Interviewer: Our starting design is an 84-residue minibinder against a response regulator receiver protein from Rhodothermus.

The target is: MSEPSKPRLLAVEDNPETRMLLRYFLQEHFDLLLAATFDEALELARQEHAEVLLLDINLGEQRTGIDLLHELRERLTYRDTPAIAFTAYARPEDRDRFLQEGFDEYLTKPFTRQQLLKAIESARNRRS

The binder is: EPIIKPQAILTKEEAEKLVKEASKTYKKIDSKKFDALANKKKKGYEVKAYDSKNGNLLIFLFDKKTKEGSLVIISKKKLKKLKQ

In silico complex, binder last:
């Protein structure tokens, strides 16, 4: 209804306590879709189109955030959607791998609110 | 190489709000068990801990000197392994 509606962001994180943290950091800037699992993320992404993807690489299951990104882009309409890898992996080769897999930015733990918002803005700018 | 890494670095304001949310949702537990997470900053550090009942603990650490907070989320399973 209102034109200044918040952009929709899908965040996928298997840890409910980390999802609480992400809600606190992001809810003032984004309309949040929060998923705990690979399949939940696909279901939410089908039901409502997200304008930004924030994907934890480790989902606590065999399928990863990398697999999820490929699924979203190959089977749904997320080909051009900015995506941020959200990860504990901090080695330089991990960063290069995530970018090669199609992520536009990455964010390592631990992070600040400012770092999170900056990573999102950077990923969006790269796609606009 | 820290054995336990924080999830986030928090301002004092952010930590206070998250502690308030955690206290509504989770069971407060004795924070003295987690003084080891403060490592080299035991003195001048405030610790608040909560049991999420999902197999995880939330531990908020405040350095009174730097005014910096952090949030650690750790599984009870992982914490058991670190003891022995």
């Amino acid at each position: 209804m209102s034109e200044p509606s918040k952009p929709r962001l899908l965040a996928v994180e298997d840890n409910p306590e980390t999802r609480m943290l992400l809600r606190y950091f992001l809810q003032e800037h984004f309309d949040l879709l929060l998923a705990a699992t690979f399949d939940e993320a696909l279901e939410l992404a089908r039901q409502e189109h997200a304008e930004v993807l924030l994907l934890d690489i480790n989902l606590g299951e065999q399928r990863t955030g990398i697999d999820l990104l490929h699924e979203l882009r190959e089977r749904l309409t997320y080909r051009d959607t900015p995506a941020i890898a959200f990860t504990a992996y901090a080695r330089p080769e991990d960063r290069d791998r995530f970018l090669q897999e199609g992520f536009d930015e990455y964010l390592t733990k631990p992070f600040t609110r400012q770092q999170l918002l900056k990573a999102i803005e950077s990923a969006r700018n790269r796609r606009s | 190489e820290p054995i336990i890494k924080p999830q986030a670095i928090l301002t004092k304001e952010e930590a206070e709000k998250l502690v308030k949310e955690a206290s509504k949702t989770y069971k407060k537990i004795d924070s003295k068990k987690f003084d080891a997470l403060a490592n080299k900053k035991k003195k001048g550090y405030e610790v608040k801990a909560y049991d999420s009942k999902n197999g995880n603990l939330l531990i908020f650490l405040f350095d009174k000197k730097t005014k910096e907070g952090s949030l650690v989320i750790i599984s009870k399973k992982k914490l058991k392994k670190l003891k022995q």

How does it sit?

Designer: Its first strand hydrogen bonds backbone to backbone with target F111, its first helix lies against target M20 and Y24, and its other strands gather around target E17. Every structure and binding effect here is computed, not measured.

Interviewer: The first trial mutates the binder with N39A. What happens?

Designer: It brings a predicted gain and becomes the running best. Neither side chain, in the second helix, steadily touches the target. A few contacts vanish elsewhere, including binder N56's hydrogen bond to target E17, so the interface doesn't explain the gain.

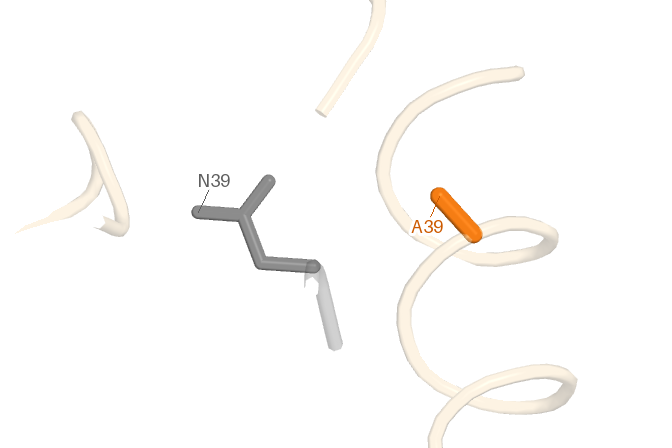
N39A is shown with the old binder overlaid on the new pose, old side chain gray and new orange, and no target residue (blue in other close-ups) near enough to draw. In every panel, a dashed line is a polar contact in that particular model; only those that persist from model to model count as bonds in the text.

Interviewer: What about Q7V with L71M?

Designer: The pair is predicted to stabilize the complex and is kept. In the first strand, valine gives up glutamine's contacts with target T18 and K109 but preserves the backbone bond. In the fourth, methionine still meets target L21 and also reaches E17. Valine's preference for strands or methionine's flexibility may help.

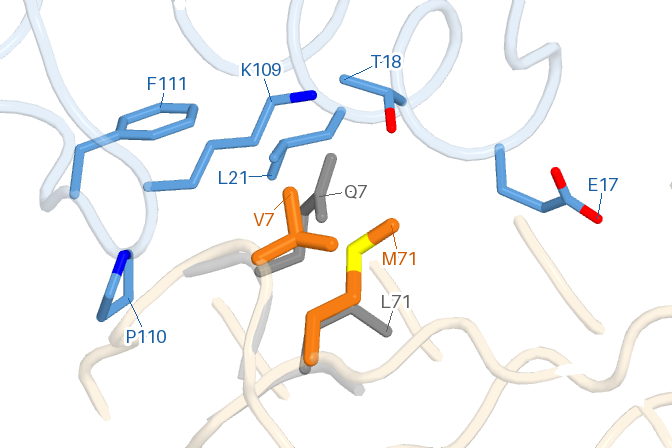
Q7V and L71M appear with target E17, T18, L21 and F111.

Interviewer: And K80E?

Designer: Predicted binding is about unchanged, so the running best stays. This reverses a charge in the third helix, where neither residue has a lasting target contact.

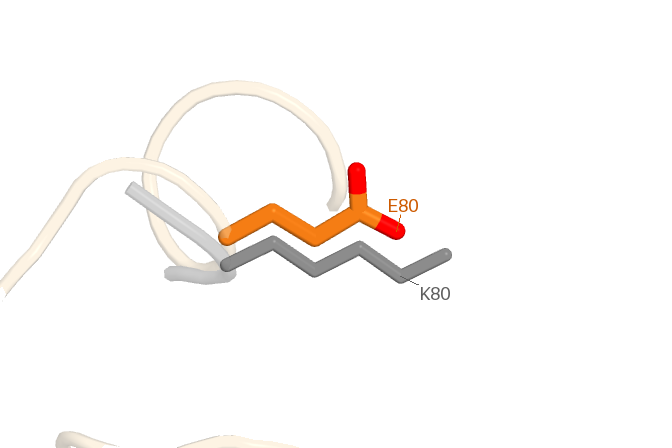
K80E has no target residue close enough to draw.

Interviewer: How do S52H and I73Q fare?

Designer: They give a large predicted loss. Histidine retains serine's hydrogen bond to target E17 and adds contact with P16, while glutamine gains hydrogen bonds to target N15 and T18. Those bonds may not repay the cost of taking polar groups out of water, or histidine may crowd the site.

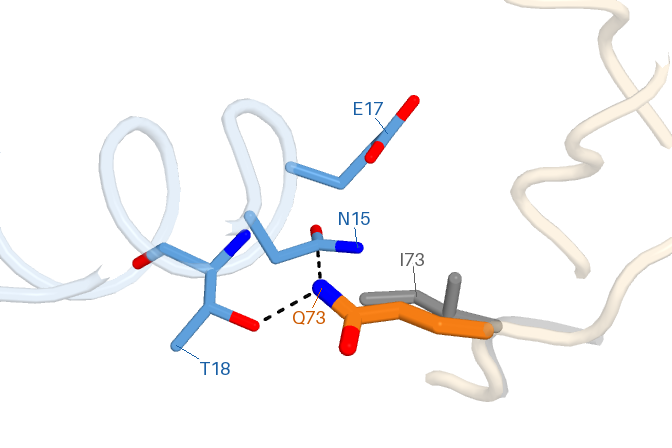
I73Q is drawn with target N15, E17 and T18.

Interviewer: Take E14K, A22M, N56T and I73R together.

Designer: That is expected to be a much weaker binder, with no reliable placement on the target. Binder E14 had rested against target Y24 and F25, and binder I73 against target E17. Lysine might repel target R113, but no single mutation can be blamed.

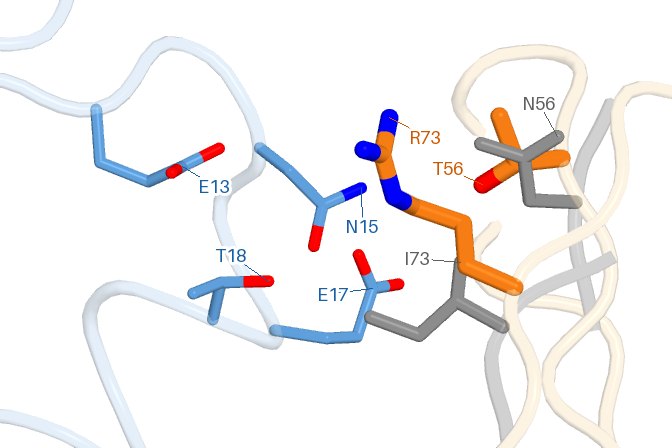
I73R and N56T appear with target E13, N15, E17 and T18.

Interviewer: What do E14D, K17A, S52A and I73V do?

Designer: Predicted binding stays about level, and none is kept. Aspartate adds a hydrogen bond to target Y24 and a salt bridge to target R113, while binder A52 loses serine's bond to target E17. Binder A17 and V73 retain their predecessors' contacts. Gains and losses may cancel.

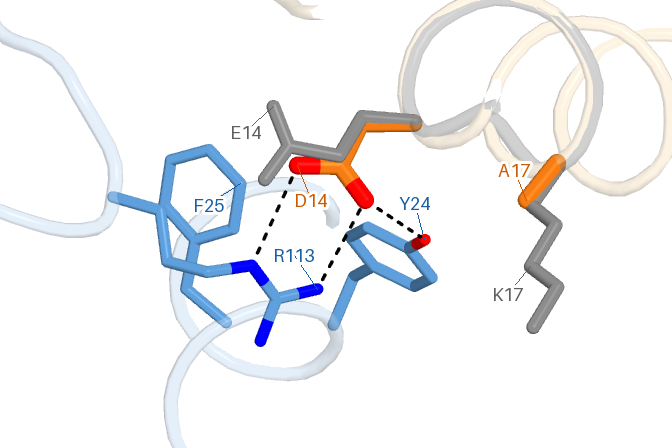
E14D and K17A are shown with target Y24, F25 and R113.

Interviewer: And A22L with N54H?

Designer: They are predicted to destabilize the complex greatly. Glancing contacts become closer ones, leucine against target M20 and the loop histidine against target P16, but binder L18 loses target L21. The added bulk may shift the first helix.

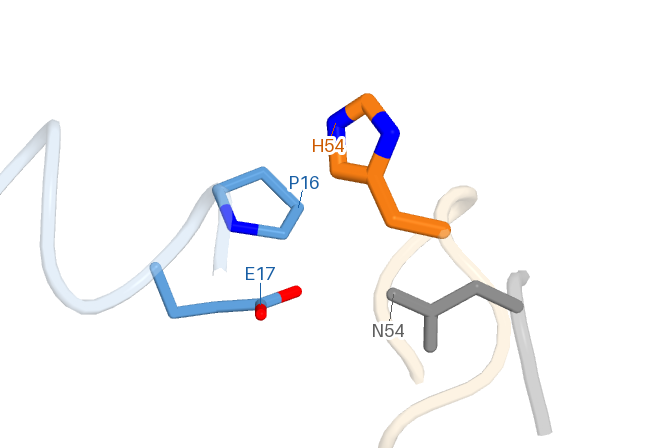
N54H appears with target P16 and E17.

Interviewer: What follows from I9L, L10Y, L18F and I73V?

Designer: A large predicted loss, with no dependable pose to inspect. Binder L10 had touched target F25, and binder L18 had touched target L21 and Y24. Aromatic rings may not fit those spaces, though this trial doesn't isolate them.

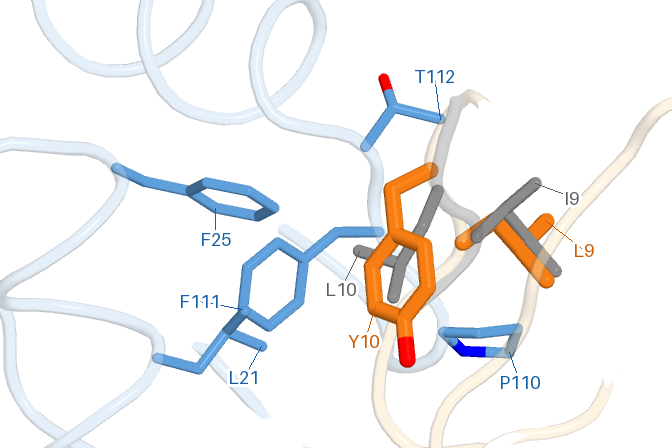
I9L and L10Y are drawn with target L21, F25 and P110 to T112.

Interviewer: How about L10F, L18A, N54R and I73V?

Designer: We expect a much weaker binder. Phenylalanine reaches target L21 as well as F25, and valine keeps target E17, but binder A18 and R54 make no stable contact. Binder A8 and E14 also lose packing. Alanine is probably too short to replace leucine on this hydrophobic patch.

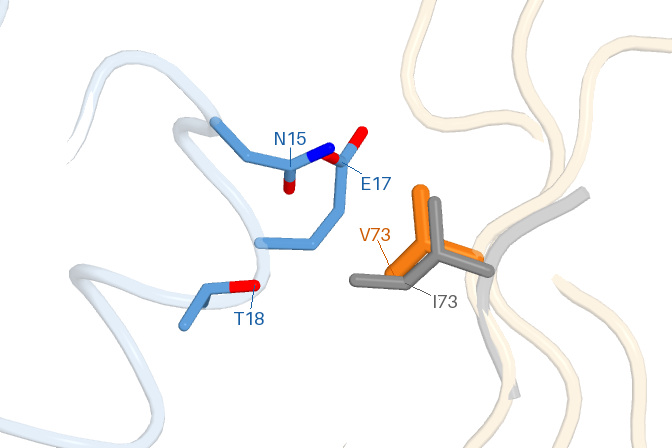
I73V is shown with target N15, E17 and T18.

Interviewer: And V7S, A8K, L18I and M71L?

Designer: This set is predicted to destabilize the complex severely, leaving its arrangement uncertain. Binder A8, L18 and M71 all lay against target L21, so one plausible problem is a long, charged lysine in that nonpolar cluster.

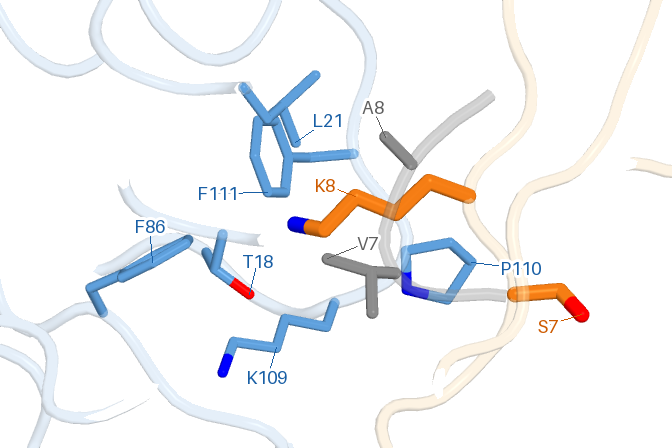
A8K and V7S are overlaid on the earlier pose, with target T18, L21, F86 and K109 to F111.

Interviewer: What comes of E14D, E21I, S52G and I73V?

Designer: A predicted gain, making this the running best. Aspartate again bonds to target Y24 and R113. Isoleucine spans target M20 and Y24, where glutamate met only M20. Glycine loses serine's bond to target E17, but neighbouring binder K53 gains a backbone hydrogen bond to that residue and touches target P16. Valine stays against target E17. E14D and I73V also appeared in a neutral trial, so the difference likely involves E21I, glycine at 52, or keeping binder K17.

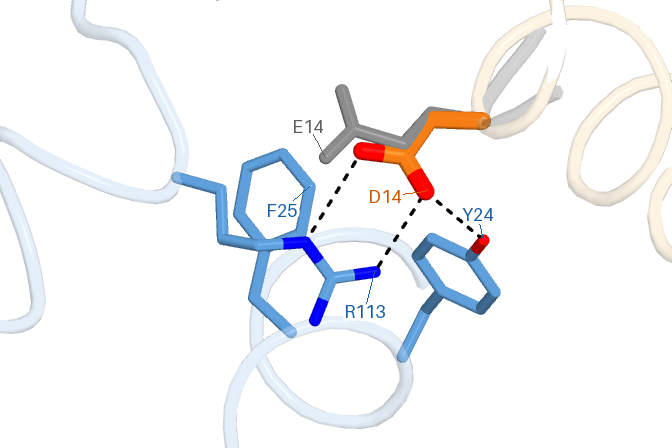
E14D appears with target Y24, F25 and R113.

Interviewer: What about I9L with D14F?

Designer: The predicted loss is large. Leucine keeps the backbone bond but lets go of target T112. Phenylalanine lies against target Y24 and F25, sacrificing aspartate's hydrogen bond and salt bridge, and binder L18 loses target L21. Aromatic packing apparently cannot cover these losses.

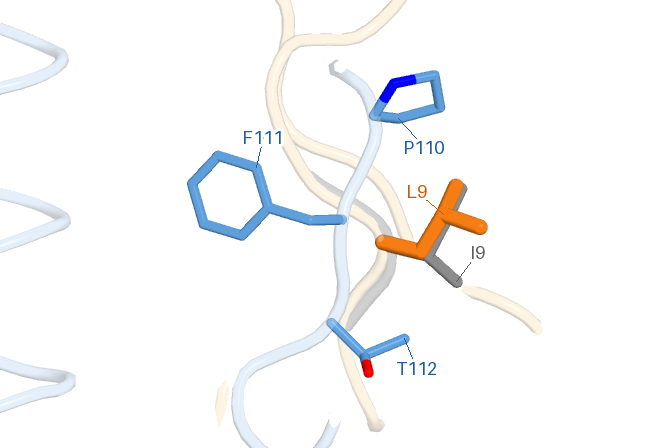
I9L is drawn with target P110, F111 and T112.

Interviewer: And A22S with F60L?

Designer: There is little predicted change, so the running best stands. Both original residues only graze target M20; serine still does, and leucine doesn't. Binder A8 also loses target L21, without evident cost.

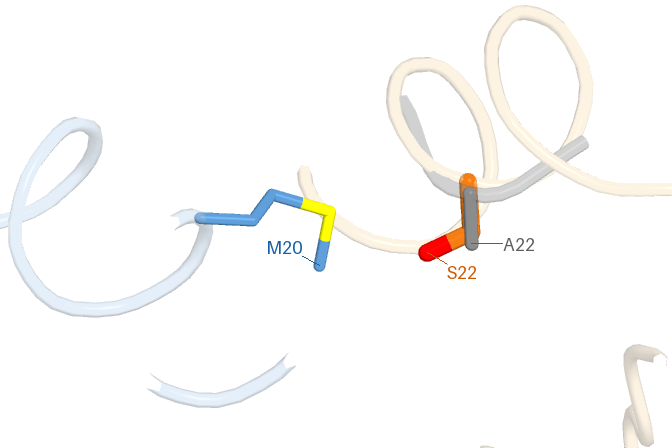
A22S is shown with target M20.

Interviewer: Consider V7L, D14G, K17I and L58M.

Designer: Together they cause a large predicted loss, and the binder has no trustworthy position. Binder D14 and K17 had met target Y24, and binder L58, in the third strand, target E17. Glycine cannot form aspartate's salt bridge and may loosen the helix, though the other mutations could contribute.

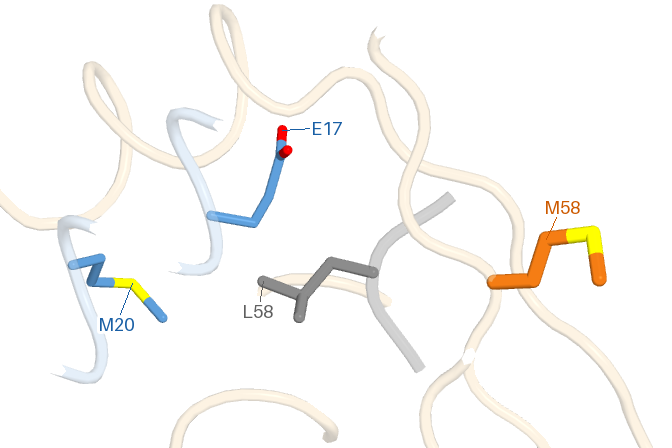
L58M is overlaid on the earlier pose, with target E17 and M20.

Interviewer: How does I9R do alone?

Designer: It is expected to bind about equally well and isn't kept. Arginine loses target T112 but retains target P110 and the backbone bond to F111. The backbone may matter more here than the side chain.

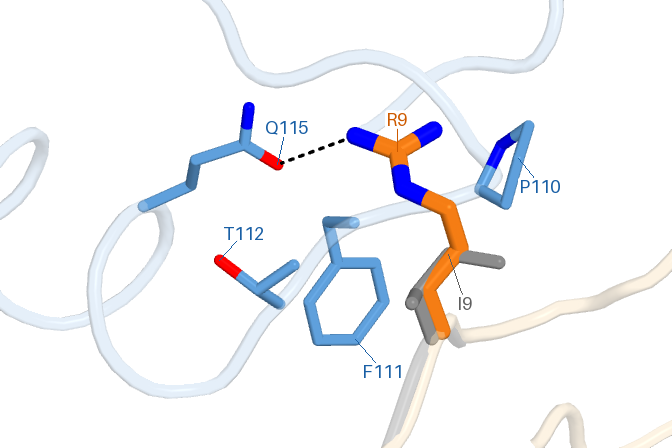
I9R appears with target P110, F111, T112 and Q115.

Interviewer: And D14M with I21Y?

Designer: The pair is predicted to destabilize the complex and is dropped. Methionine trades aspartate's bonds to target Y24 and R113 for contact with F25. Tyrosine covers target M20 and Y24 as isoleucine does, but binder K17, L18 and Y26 lose contacts. Removing the acid is a plausible cause, as is tyrosine's bulk.

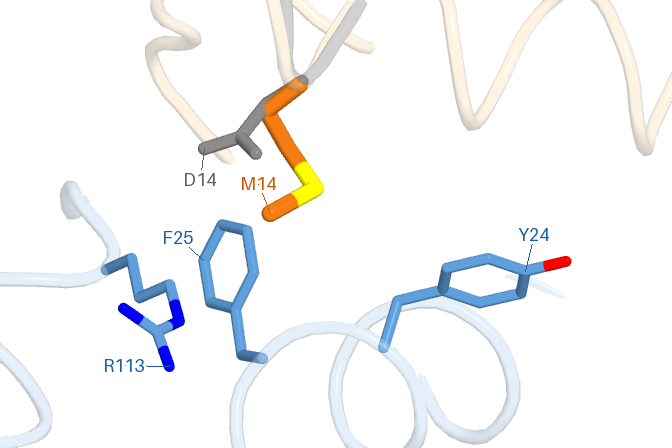
D14M is drawn with target Y24, F25 and R113.

Interviewer: Which design is best overall?

Designer: The one carrying Q7V, E14D, E21I, N39A, S52G, L71M and I73V. It is expected to be a much stronger binder than the start, with a confidently modelled interface.

Its sequence is: EPIIKPVAILTKEDAEKLVKIASKTYKKIDSKKFDALAAKKKKGYEVKAYDGKNGNLLIFLFDKKTKEGSMVVISKKKLKKLKQ

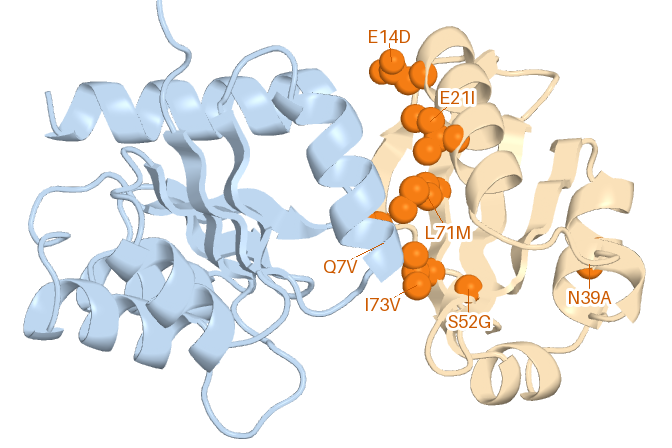
The whole final complex is shown, target pale blue and binder pale orange, with side chains that differ from the start as orange spheres.

Interviewer: What does this target want from a binder?

Designer: The predictions favor a strand whose positions 7 and 9 pair with the backbone of target F111. Beside it, they favor aliphatic side chains, binder A8, L10, L18, I21 and M71, over target M20, L21, Y24 and F25, and an acid at binder position 14, where aspartate reaches target Y24 and R113. Around target E17, they favor a small residue at binder position 52 and nonpolar ones at 58 and 73.

They disfavor removing that acid, replacing binder L10 or L18, adding bulk at 22, 52 or 54, and putting long polar side chains at 8 or 73. Each of those warnings comes from combined mutations, so the blame on any one position remains an inference.